Scientist: What surface does this nanobody cover?

Colleague: A patch of helices and adjoining loops on an ArsR-family DNA-binding transcriptional regulator from Alphaproteobacteria. The structures and binding outcomes here are all computer predictions, with nothing measured.

Scientist: The target reads: MELELAARQLEALGNLTRLRVYRTLARAGRDGLPVGALQQRIDVPASTLSHHLHRLIQTGLVAQERQATTLVCRAVDPAMNALIGFLAEGGHRKWSAGPGSVSA

The starting nanobody reads: EVKLVESGGGLVQPGGSLRLSCAASGFSFSNAIMAWYRQTPGKQRDLVADIQPGGSTFYGDSVKGRFTISRDNTKNTVYLQMNSLKPEDTAVYYCTAVYYTSDGGRVAFLSWGQGTQVTVSS

Numbering runs sequentially along each chain, with no antibody scheme. What happens to the binder with I33→L in CDR1 and Q52→Y in CDR2?

Colleague: That mutant is predicted to bind far worse. Originally, I33 rests on the target's P78 and Q52 on its A82. The mutant has no reliable placement, so crowding of this helix is only a guess. The start remains our working design, the one each mutant is built on and compared with.

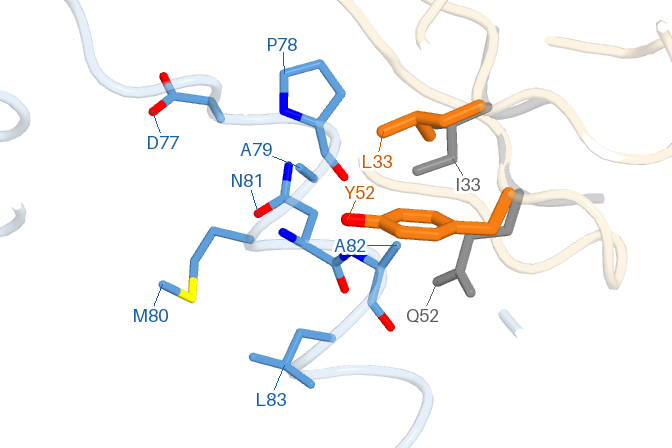
I33→L and Q52→Y laid onto the earlier pose near target P78 and A82, with old side chains gray, new ones orange and target residues blue. Throughout, dashed lines are the polar contacts of just the one model drawn; some don't hold up in repeat predictions, and the text doesn't count them.

Scientist: How about A35→I in CDR1 with D50→Y in CDR2?

Colleague: It is predicted to bind worse. A35 grazes target P78, while D50 lies against that proline and hydrogen-bonds to target N81. Larger side chains may not fit, though the new arrangement is uncertain.

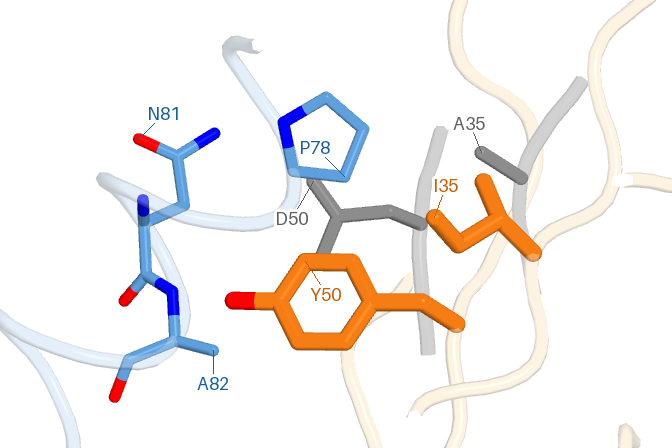
A35→I and D50→Y near target P78, N81 and A82.

Scientist: And D50→L alone?

Colleague: Predicted binding is worse. Leucine is close to aspartate in size, but its side chain cannot hydrogen-bond to target N81. Polarity may matter here, although no dependable pose confirms it.

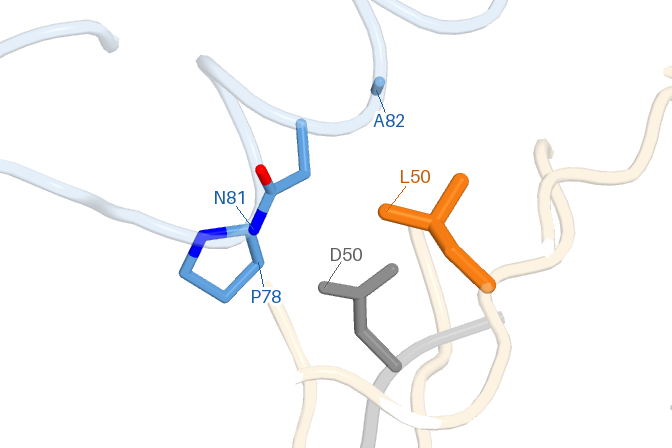
D50→L beside target P78, N81 and A82.

Scientist: What does R106→G do in CDR3?

Colleague: The mutant is predicted to bind about as well, so it is set aside. Arginine only brushes target E4, R8 and Q58, and glycine still brushes the last two, so there seems little to lose.

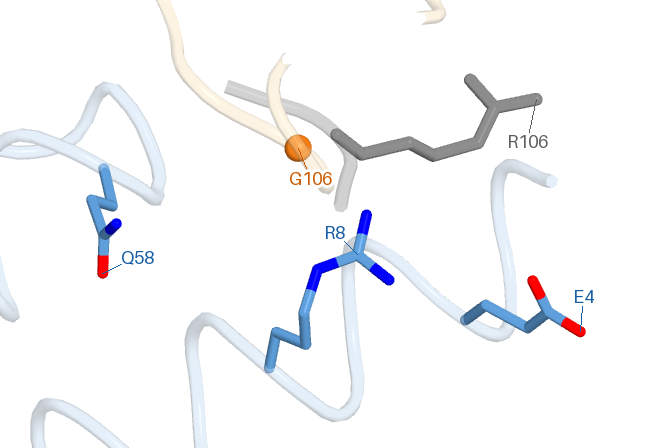
R106→G with target E4, R8 and Q58.

Scientist: What about N31→T in CDR1 with F58→H in CDR2?

Colleague: This pair is predicted to bind far better and becomes the working design. Binder position 31 has no lasting contact either way. Histidine keeps phenylalanine's packing against target N81 and adds a hydrogen bond, which its ring nitrogens allow. Elsewhere, binder I33 gains target A79, binder L47 meets target P78, and binder Q52 hydrogen-bonds to that proline's backbone. Histidine is the likelier cause, but the two replacements come together.

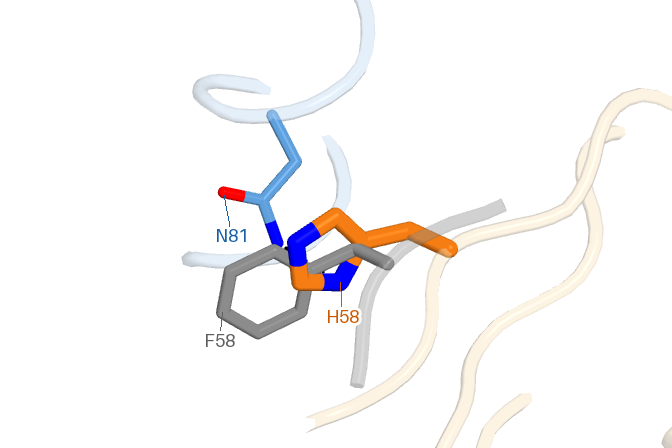
F58→H beside target N81.

Scientist: From there, how does L110→K in CDR3 fare?

Colleague: It is predicted to bind worse. L110 makes a backbone-to-backbone hydrogen bond with target Q64 and leans on target R74. Lysine holds neither, perhaps because the arginine repels it. The binder shifts, gaining contacts at target P78 and A82 but losing others, including those with V76 and A79.

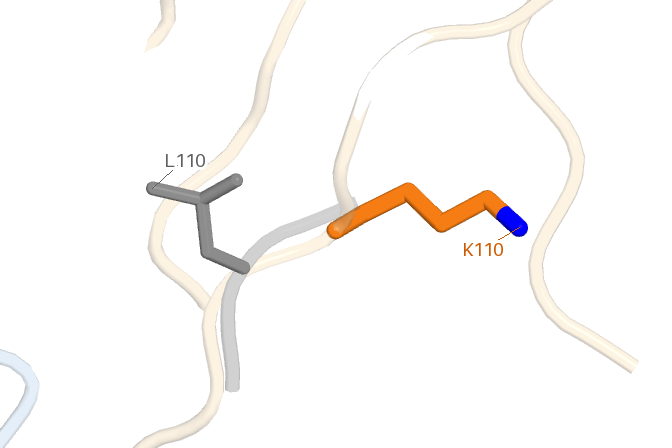
L110→K, with the old binder laid onto the new pose.

Scientist: And its neighbours, A108→V with F109→L?

Colleague: Binding is again predicted to be worse. A108 sits against target A63 and pairs with the backbone of target Q64, which F109 also touches. In a shifted pose, valine instead meets target L5, T59, G60 and the Q58 backbone, while leucine finds no stable partner. The new contacts apparently do not make up for leaving the strand.

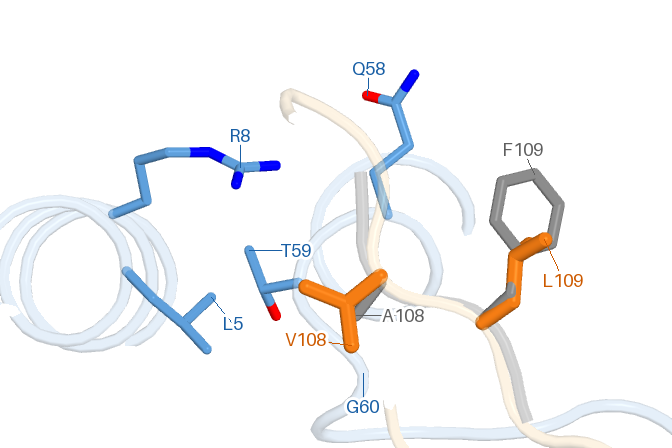
A108→V and F109→L near target L5, Q58, T59 and G60, with the old binder laid onto the new pose.

Scientist: Suppose T101→E is combined with R106→G in CDR3?

Colleague: That mutant is predicted to bind better, and both replacements carry forward. Binder position 101 has no regular contact before or after. In this background R106 lies near target R8, another positive charge, whereas glycine just skims target I57 and Q58. Relief of repulsion is plausible, but R106→G alone makes little difference in the starting design, so the credit is unclear.

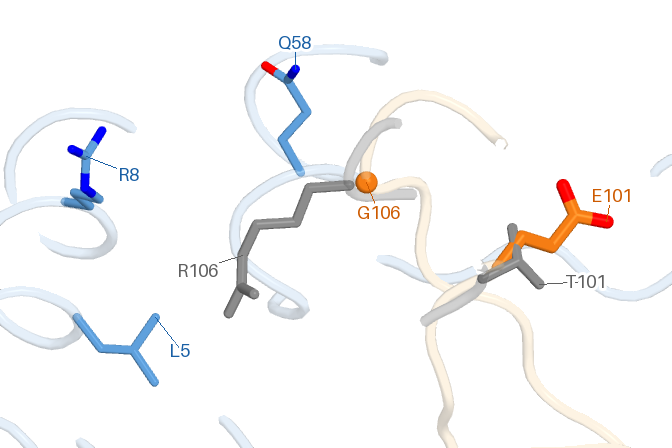
T101→E and R106→G with target L5, R8 and Q58.

Scientist: What comes of D50→E?

Colleague: Far worse predicted binding. Aspartate fits against target P78, and the glutamate mutant has no trustworthy pose. The charge is unchanged, which suggests that the extra length is the trouble.

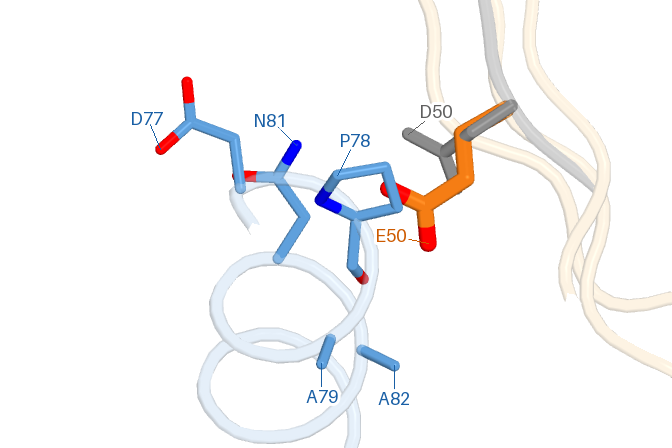
D50→E laid onto the earlier pose near target P78 and N81.

Scientist: How about S28→T in CDR1 with Y100→Q in CDR3?

Colleague: Together they are predicted to bind worse. Binder position 28 makes no sustained contact in either form. Y100 lies on target Q58 and hydrogen-bonds to the backbone there and at target G60. Glutamine merely grazes Q58, which probably explains the decline.

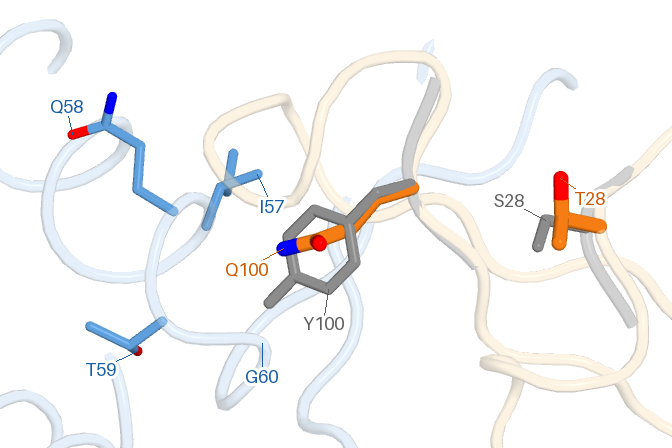
S28→T and Y100→Q, with target I57 through G60.

Scientist: And I33→L with V98→I in CDR3?

Colleague: The prediction is far worse binding. Leucine keeps target P78 but loses target A79, while binder position 98 touches target V76 either way. So small a contact change does not fully explain the drop.

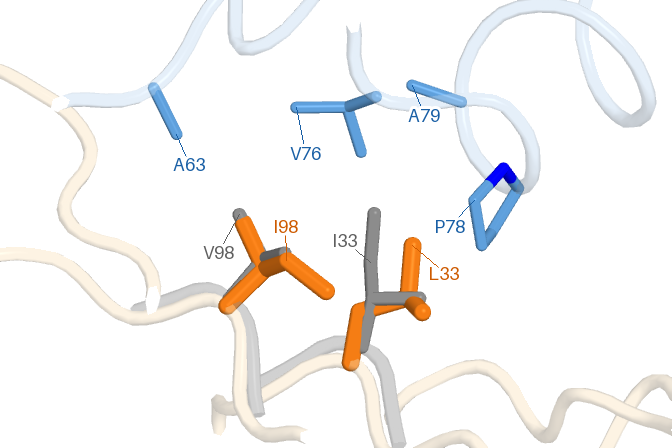
I33→L and V98→I near target V76, P78 and A79.

Scientist: What about Y100→W with L110→K?

Colleague: This mutant is predicted to bind far worse and cannot be placed reliably. Tryptophan is bulkier and lacks tyrosine's hydroxyl, so it may forfeit the bonds to target Q58 and G60. Lysine, already unfavourable alone, replaces the leucine against target R74.

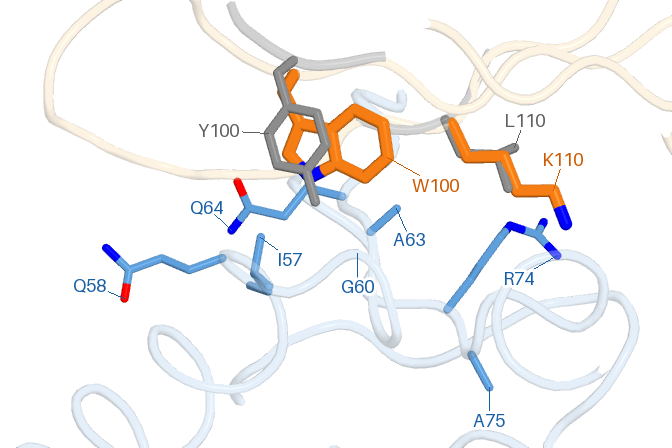
Y100→W and L110→K laid onto the earlier pose near target Q58, G60, Q64 and R74.

Scientist: And I33→T with V98→A?

Colleague: It too is predicted to bind far worse, with no clear pose. I33 covers target P78 and A79, and V98 covers target V76. Smaller or more polar side chains would presumably bury this nonpolar patch less well.

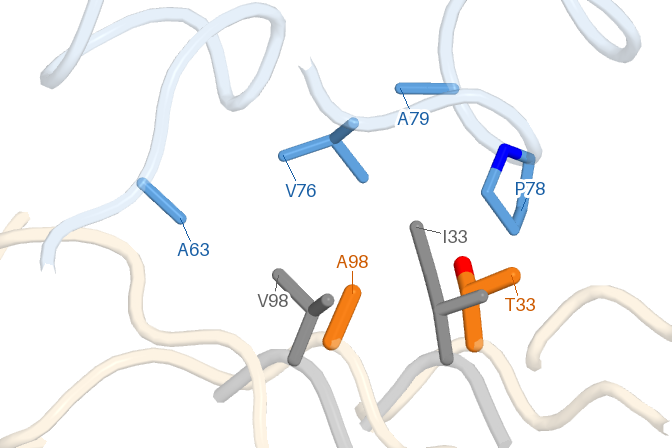
I33→T and V98→A with target V76, P78 and A79.

Scientist: How does H58→N with L110→D turn out?

Colleague: Predicted binding is far worse. Asparagine hardly reaches target N81, losing histidine's hydrogen bond. Aspartate keeps the backbone bond to target Q64, touches target A63 and forms a salt bridge with target R74, but sits near the target's negative E65. The salt bridge apparently cannot offset the combined costs.

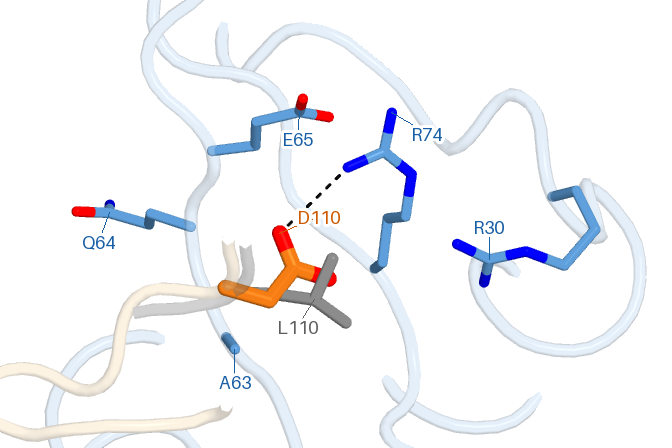
L110→D among target A63, Q64, E65 and R74.

Scientist: What does H58→I do by itself?

Colleague: It is predicted to bind far worse. Isoleucine still touches target N81 but cannot hydrogen-bond through its side chain. Binder Q44 and L47 also lose their packing against target R30 and P78. Simply touching N81 seems insufficient.

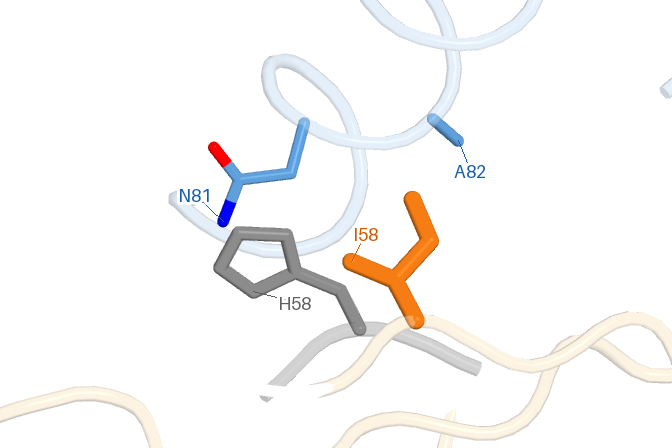
H58→I beside target N81 and A82.

Scientist: And Y100→S with L110→Q?

Colleague: That pair is predicted to bind far worse. Serine, much shorter than tyrosine, loses target Q58 and G60. Glutamine retains the backbone bond to target Q64 but gives up packing against target R74. Binder Q44 and L47 lose their packing again, so several losses may add up.

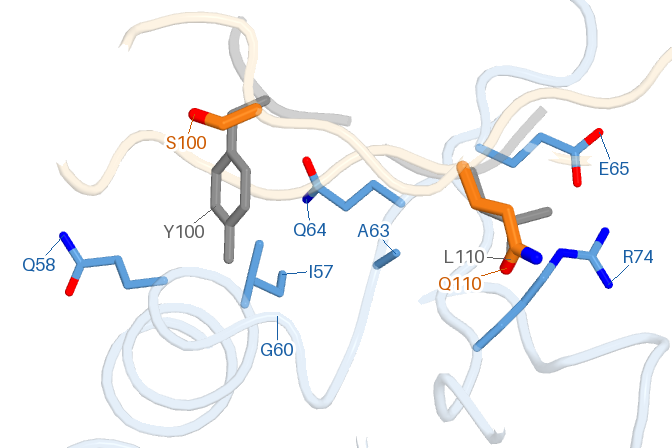
Y100→S and L110→Q near target Q58, G60, Q64 and R74.

Scientist: What about V107→L in CDR3?

Colleague: The mutant is predicted to bind better and becomes the working design. Valine touches target I57, while the longer leucine spans both I57 and H54 on that helix, probably burying more surface. At target R30, packing passes from binder Q44 to Y37.

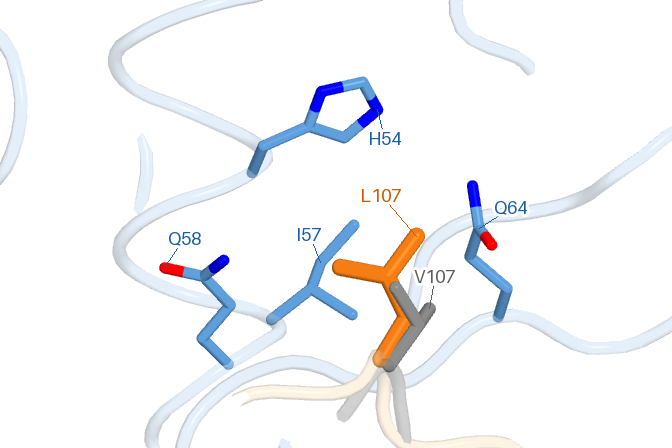
V107→L beside target H54 and I57.

Scientist: And F109→Y?

Colleague: Predicted binding is essentially unchanged, so phenylalanine stays. Either ring lies against target Q64 and R66, and the hydroxyl adds no evident bond.

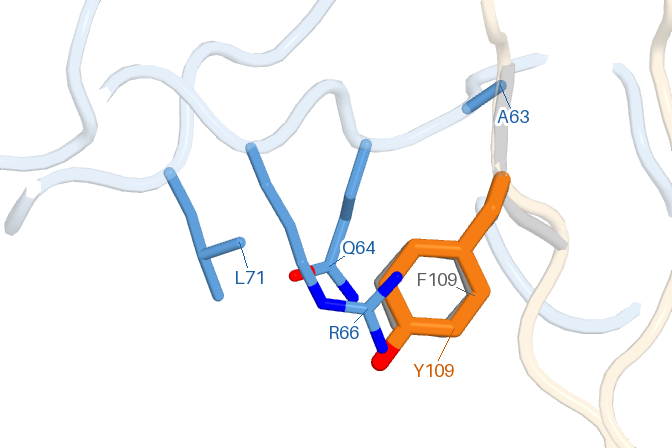
F109→Y with target Q64, R66 and L71.

Scientist: Which design comes out best overall?

Colleague: The one carrying N31→T, F58→H, T101→E, R106→G and V107→L. It is predicted to bind far better than the start, with a confidently modelled interface in which binder E101 now forms a salt bridge with target R66.

Its sequence is: EVKLVESGGGLVQPGGSLRLSCAASGFSFSTAIMAWYRQTPGKQRDLVADIQPGGSTHYGDSVKGRFTISRDNTKNTVYLQMNSLKPEDTAVYYCTAVYYESDGGGLAFLSWGQGTQVTVSS

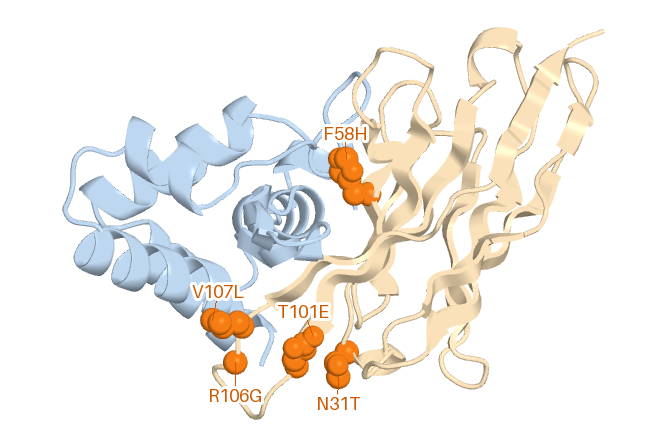
The final complex, with the target pale blue, the binder pale orange and side chains that differ from the start as orange spheres.

Scientist: So what does this target want from a binder?

Colleague: The predictions favour a close nonpolar fit over target V76, P78 and A79, supplied by binder V98, I33 and L47. Beside that patch they favour polar partners: the short D50, Q52 reaching the target backbone, and H58 both packing and hydrogen-bonding with target N81.

In CDR3, they favour Y100 bonding to the target's Q58 and G60 backbone, and a leucine at 107 covering its H54 and I57. Binder A108 and L110 pair with the target strand at Q64, with either phenylalanine or tyrosine between them.

They argue against longer or nonpolar side chains at binder position 50, isoleucine at 58 and lysine at 110. Mutants replacing I33, V98 or Y100 are also predicted to bind worse, though each carries a second replacement, so those preferences are less certain.